Side-chain substitutions in an antibody Fv against ribosomal protein uL23c

The target is large ribosomal subunit protein uL23c from Gracilariaceae: MSNNKNTLALMNIIKRPILTDKTTKMVEDNKYYFAVEIKTKKSEIKQAVEKLFNVKVEKINTLIIRPQKKRIGKHTGYKSQYKKAIVKLNNKYRINLFSDN

The starting Fv, with heavy (HC) and light (LC) chains each numbered sequentially, is: VH: QVQLVQSGAEVKKPGASVKVSCKASGYDFKFSVMHWVRQAPGQGLEWMGYIAPFFGTTKYNEKFKGKATMTSDTSASTAYMELSSLRSDDTAVYYCARALSFNNLAMAYWGQGTTVTVSS VL: DIVMTQSPSTLSASVGDRVTITCKASQSISKELAWYQQKPGKAPKLLISDATTLQSGVPSRFSGSGSGTEFTLTISSLQPDDFATYFCQQTKSSPYTFGQGTKLEIK

Folding the sequences together gives this model.
Amino acid sequence: MSNNKNTLALMNIIKRPILTDKTTKMVEDNKYYFAVEIKTKKSEIKQAVEKLFNVKVEKINTLIIRPQKKRIGKHTGYKSQYKKAIVKLNNKYRINLFSDN
Amino acid sequence: QVQLVQSGAEVKKPGASVKVSCKASGYDFKFSVMHWVRQAPGQGLEWMGYIAPFFGTTKYNEKFKGKATMTSDTSASTAYMELSSLRSDDTAVYYCARALSFNNLAMAYWGQGTTVTVSS
Amino acid sequence: DIVMTQSPSTLSASVGDRVTITCKASQSISKELAWYQQKPGKAPKLLISDATTLQSGVPSRFSGSGSGTEFTLTISSLQPDDFATYFCQQTKSSPYTFGQGTKLEIK
């Protein structure tokens, strides 16, 4: 890999896909949902998605997902906050790997 | 440089199972697609399926659903394919192959192949 | 399933010849087609992706053309190293099927 420093930074931005029945349906509209690093800007998310998946991004919407209360025995804690990114791709590109068969 | 190193040849009896490994290096295993392809002796190439580790998803050729199970271990940069209930017609060379990208599923890098022989 | 049909099944040629191998898809695959070379006992090697894109390290005597349902692989001046089996594969939709192969033999 050329420019390993940039690649490692990009890998830290995109945490995981968000895969539900609802988000899987949005793939038909070329929209893809990711959990991303909370302190990232839309421009950084765009760069990460374009580089990692070799696509062109049309639009990004983001929102912060509030911590959820988590209980382990008699201890109470919180799941980590995360940012949800809704990524619309240019119509010449798709990520066909988003759905399970 | 991209390298895929597969586990060694296996000789199995009918009804057994086998798990073939494919260890990857030289690229980001998590953000890639790994295909599995079989080639029976003297025959052509047959696509079995792929695994996409980042998405946690697999796609199987319907012919191999129930026969093959594809998994991965991202921390070890290793893909696995398990074949169950082996029969003599499962005798083949099994290849792992990495796609060019998520948008181009052509198989740019190939493992050396793993020969699985199923005989009584 | 998209059926990929190669012709001819076997091709005999001499060093220096121009050869053409054809691959037909049972339905349109746009340009989502790959060509592979395989020598006995070896893994396949990707030659061409997206019908026309030559892979790095592949000699320029190899070229691909076509779109839709009909595709060709051309070797402009055959070399001794080119005697092998060639496969096409569609990459448009699952299952990502291969052609049956074309064996290129020395005459």

All structures and binding outcomes below are computed predictions rather than measurements.

(1) For binding to the target, HC V33->Y is predicted to be detrimental. In the parent sequence, the best design so far, this CDR-H1 valine rests against target L97. The tyrosine cannot be placed reliably, but its ring may be too large for a space that suits a short, branched side chain.

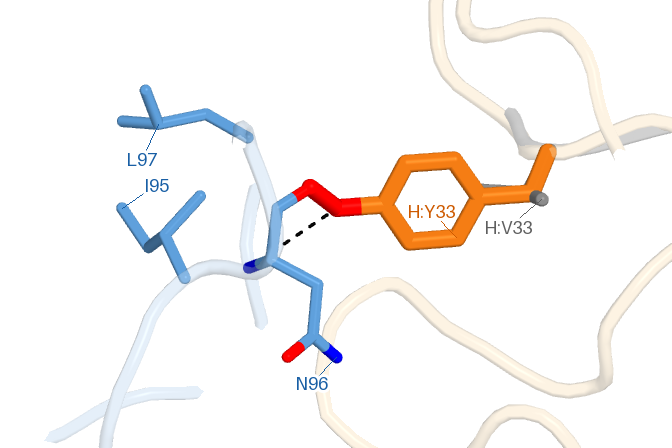
HC V33->Y beside target I95, N96 and L97, with the old side chain gray, the new one orange and target residues blue. In every panel, a dashed line is a polar contact in that particular model; the text counts only contacts that most of the models share.

(2) Modelled binding deteriorates after HC F54->Y. This CDR-H2 phenylalanine lies along target I14, K15, R16 and P17 and also meets target F34 and F53. The variant's geometry is uncertain; since tyrosine adds only a hydroxyl, the site probably lacks either room or a hydrogen-bond partner for it.

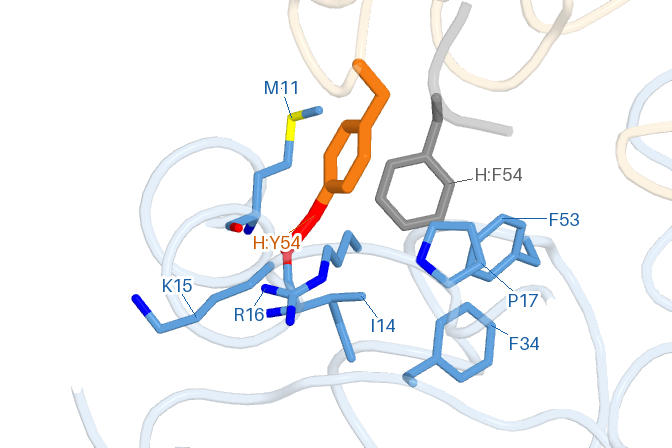
HC F54->Y among target I14, K15, R16, P17, F34 and F53.

(3) With HC N103->P, the Fv is expected to bind more loosely. The CDR-H3 asparagine hydrogen-bonds to the backbone of target F53 and N54. Proline, whose position is unresolved, has no hydrogen-bond donor and may also distort the loop.

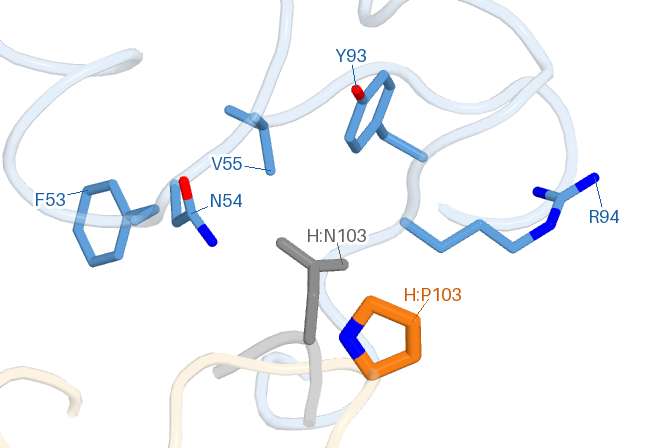
HC N103->P overlaid on the parent pose, near target F53, N54 and R94.

(4) HC N103->Y is computed to be an affinity-reducing change. No dependable contacts emerge to replace the asparagine's bonds to target F53 and N54. Tyrosine can donate a hydrogen bond, but presumably holds its donor too far out to serve the same backbone atoms.

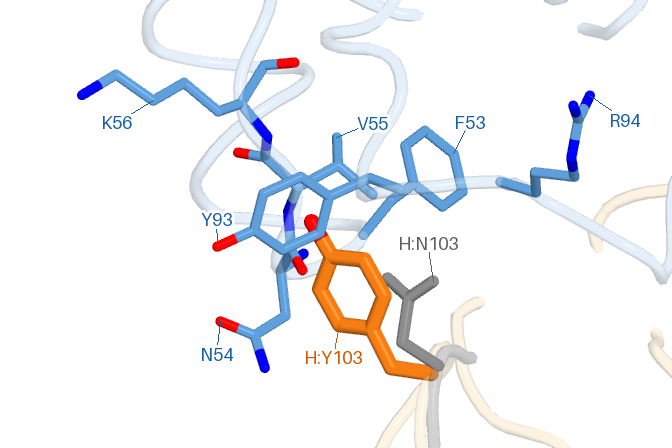
HC N103->Y overlaid on the parent pose, near target F53, N54, K56 and Y93.

(5) With HC F54->V, predicted binding comes out weaker than for the parent sequence. The valine has no well-defined placement. It remains hydrophobic, but is probably too short to span the surface that the ring covers between target P17, F34 and F53.

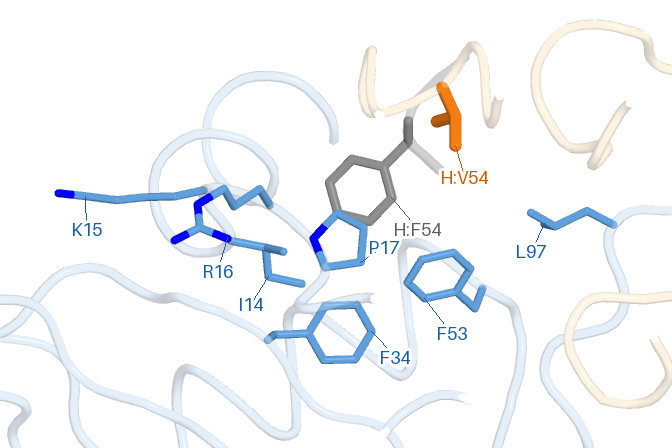
HC F54->V with target I14, P17, F34, F53 and L97.

(6) HC F102->G is detrimental to modelled binding. In the parent sequence, this CDR-H3 ring contacts target F53 and L97, both in helices. The variant yields no trustworthy geometry, though removing the side chain would be expected to forfeit that packing and loosen the loop.

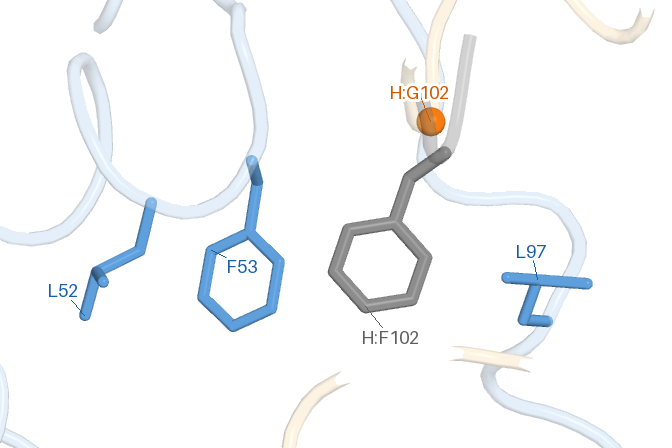
HC F102->G overlaid on the parent pose, beside target L52, F53 and L97.

(7) After HC K30->D, predicted binding declines. The CDR-H1 lysine only grazes target K15, and an acid might seem a better neighbour for that positive residue. The aspartate cannot be located with confidence, however, and the contacts do not explain the loss.

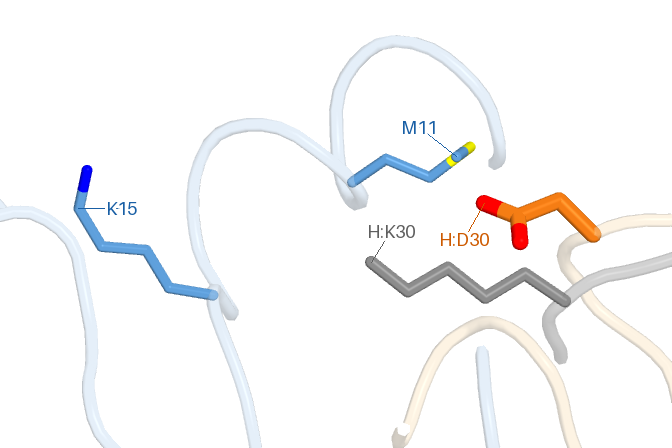
HC K30->D near target M11 and K15.

(8) The Fv carrying HC A52->N is predicted to hold the target more loosely. This CDR-H2 alanine touches target L97. Where the asparagine would settle is unclear, but a larger, polar amide is plausibly a poor replacement for a methyl group next to leucine.

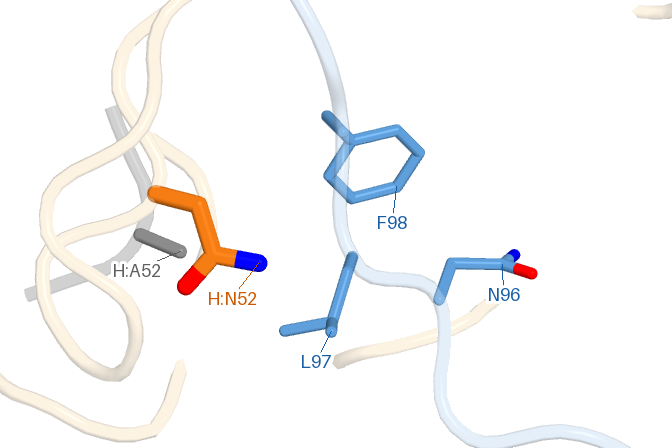
HC A52->N beside target N96, L97 and F98.

(9) HC F54->R is an affinity-reducing substitution in the predictions. The arginine finds no reliable position on the patch that phenylalanine covers. Its charge may be unwelcome both against target F34 and F53 and near the positive target residues K15 and R16.

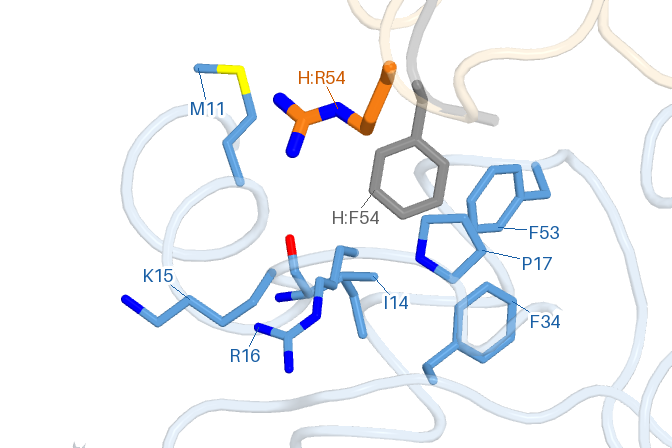
HC F54->R overlaid on the parent pose, among target K15, R16, P17, F34 and F53.

(10) With HC N103->D, computed binding is weaker than for the parent sequence. Aspartate has nearly the shape of asparagine, but its side chain cannot donate hydrogen bonds. Although its contacts are undetermined, this suggests that the backbone at target F53 and N54 favors a neutral donor over a negative charge.

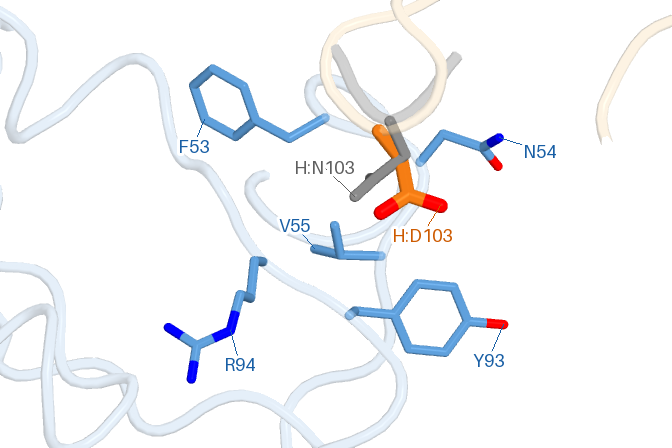
HC N103->D near target F53, N54, V55 and R94.

(11) For binding to the target, HC K30->Y is predicted to be highly beneficial. Where lysine merely brushes target K15, tyrosine hydrogen-bonds to the backbone of this strand residue. Elsewhere, HC F102 gains contact with target L52, while HC V33, F54 and F55 lose their packing against target L97, K15 and I95, respectively. The new bond is a likelier cause of the gain than removal of the positive charge alone, since aspartate also removes that charge. The substitution is carried forward into the parent sequence.

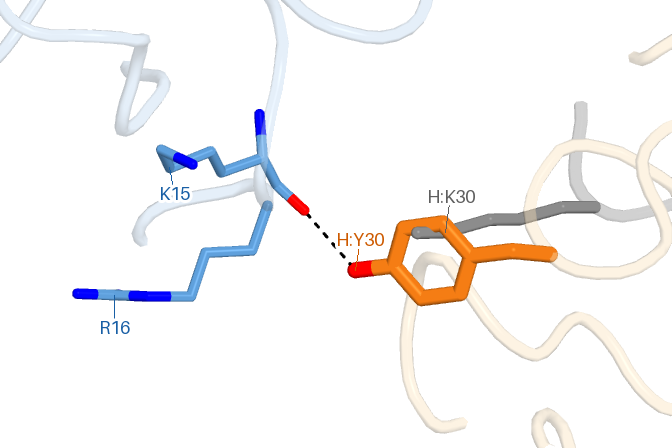
HC K30->Y beside target K15 and R16.

(12) Modelled binding deteriorates sharply after HC F31->L. In the new parent sequence, this CDR-H1 phenylalanine lies against the helical target residues M11 and L52. Leucine has no settled placement, and the loss suggests that hydrophobicity is insufficient without the reach and flat face of a ring.

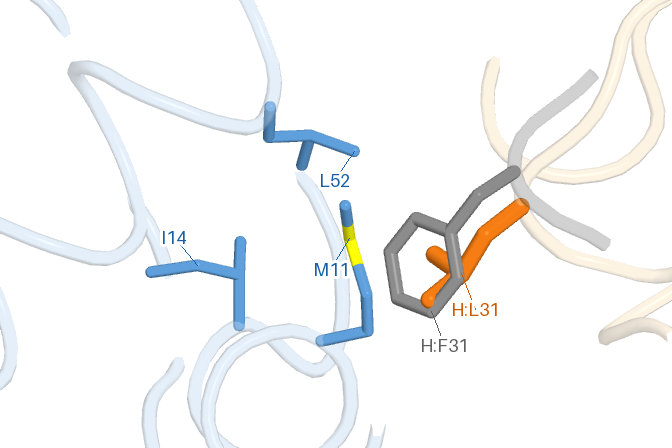
HC F31->L with target M11, I14 and L52.

(13) With HC N103->D, now made alongside HC Y30, the Fv is expected to bind far more loosely. The asparagine here bonds to the backbone of target F53, whereas the aspartate again cannot be positioned reliably. The apparent need for a neutral donor persists despite the change in CDR-H1.

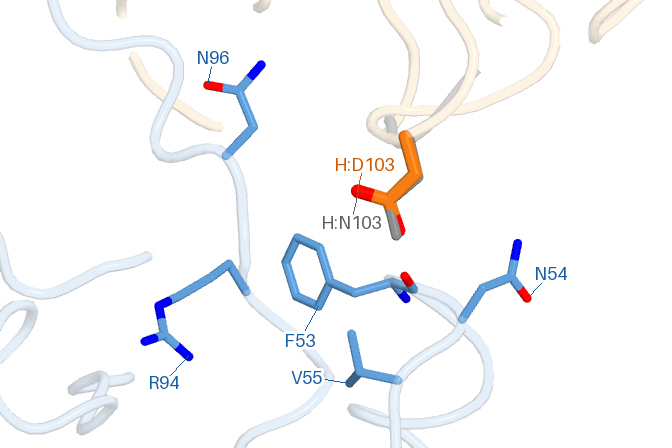
HC N103->D overlaid on the parent pose, near target F53, R94 and N96.

(14) HC F31->A is computed to be a strongly affinity-reducing change. The variant's arrangement is uncertain, but a methyl group could hardly bridge target M11 and L52 as the ring does. Together with the leucine variant, this points to a need for aromatic bulk.

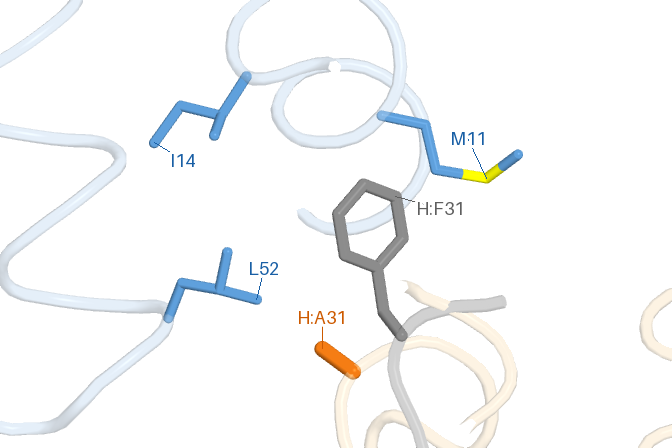
HC F31->A with target M11, I14 and L52.

(15) With HC D28->S, predicted binding comes out stronger than for the parent sequence. The CDR-H1 aspartate by now only skims target M11, and serine makes no consistent contact in this comparison, but HC F31 gains packing against target I14. The benefit may be indirect, with a small, uncharged residue letting the loop settle onto a nonpolar surface. HC S28 joins HC Y30 in the parent sequence.

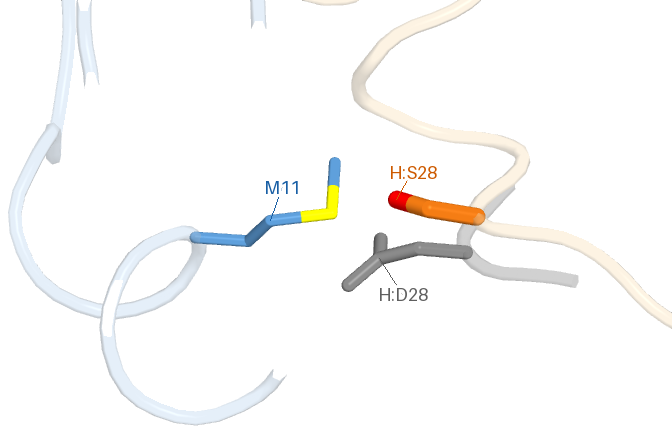
HC D28->S near target M11.

(16) HC F102->I is beneficial for modelled binding. Isoleucine keeps the ring's contacts with target L52 and F53 but gives up target L97, while the adjacent HC N103 gains packing against target F53. A compact hydrophobic side chain may let CDR-H3 sit closer while retaining packing that glycine cannot supply. This substitution is also carried forward.

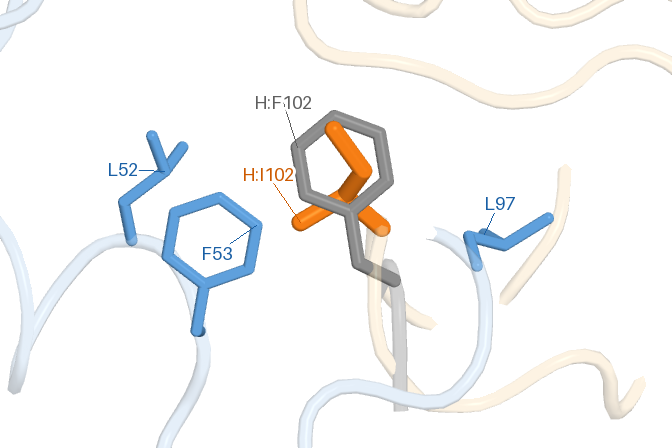
HC F102->I beside target L52, F53 and L97.

(17) After HC F31->Y, predicted binding remains comparable. Phenylalanine packs against target M11, I14 and L52; tyrosine keeps the M11 and L52 packing and hydrogen-bonds to the backbone of target M11 and I14. A seemingly marginal contact between HC S28 and target M11 is lost. The new bonds may only offset the lost packing and the cost of burying a hydroxyl. The parent sequence retains phenylalanine.

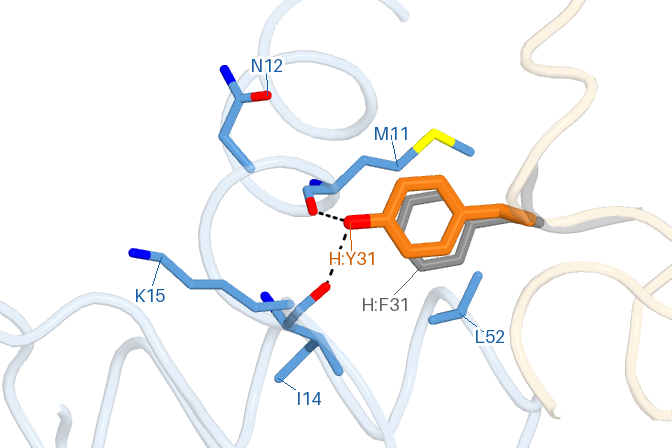
HC F31->Y among target M11, N12, I14, K15 and L52.

The best design overall combines HC D28->S, K30->Y and F102->I with an unchanged LC. Its interface is modelled with confidence, and it is predicted to bind far better than the starting Fv.

Its sequence is: VH: QVQLVQSGAEVKKPGASVKVSCKASGYSFYFSVMHWVRQAPGQGLEWMGYIAPFFGTTKYNEKFKGKATMTSDTSASTAYMELSSLRSDDTAVYYCARALSINNLAMAYWGQGTTVTVSS VL: DIVMTQSPSTLSASVGDRVTITCKASQSISKELAWYQQKPGKAPKLLISDATTLQSGVPSRFSGSGSGTEFTLTISSLQPDDFATYFCQQTKSSPYTFGQGTKLEIK

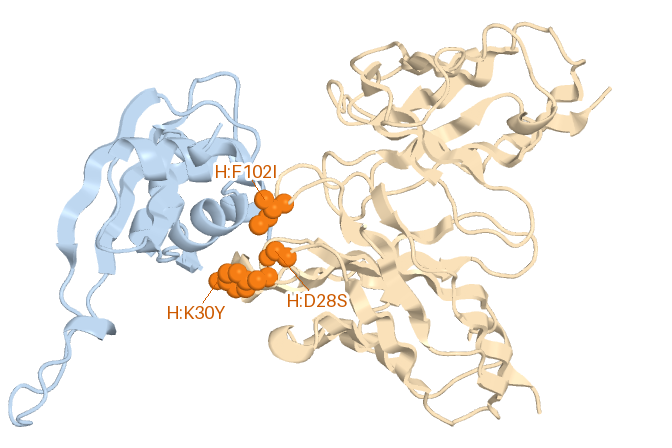
The final complex, with the target pale blue, the binder pale orange and side chains that differ from the start as orange spheres.

Against this target, the predictions favor a heavy-chain interface that covers nonpolar side chains and hydrogen-bonds to nearby backbone. For packing, they favor phenylalanine at HC 54, against target I14, R16, P17, F34 and F53; an aromatic ring, phenylalanine or tyrosine, at HC 31, against target M11 and L52; and a compact hydrophobic residue such as isoleucine at HC 102, against target L52 and F53. For backbone bonds, they favor tyrosine at HC 30, which reaches target K15, and asparagine at HC 103, which in the final model bonds to target F53, R94 and N96. At HC 28, neutral serine is preferred to aspartate. HC Y50 and F55 also cover target L97, and HC K59 bonds to the backbone of target N101, although no variant tests these positions.

The predictions disfavor enlarging HC V33 to tyrosine or HC A52 to asparagine, replacing the rings at HC 31 and 54 with aliphatic side chains, adding a hydroxyl or positive charge at HC 54, and removing the side chain at HC 102. They also weigh against aspartate at HC 30, despite the neighbouring target lysine, and against every tested replacement of HC N103.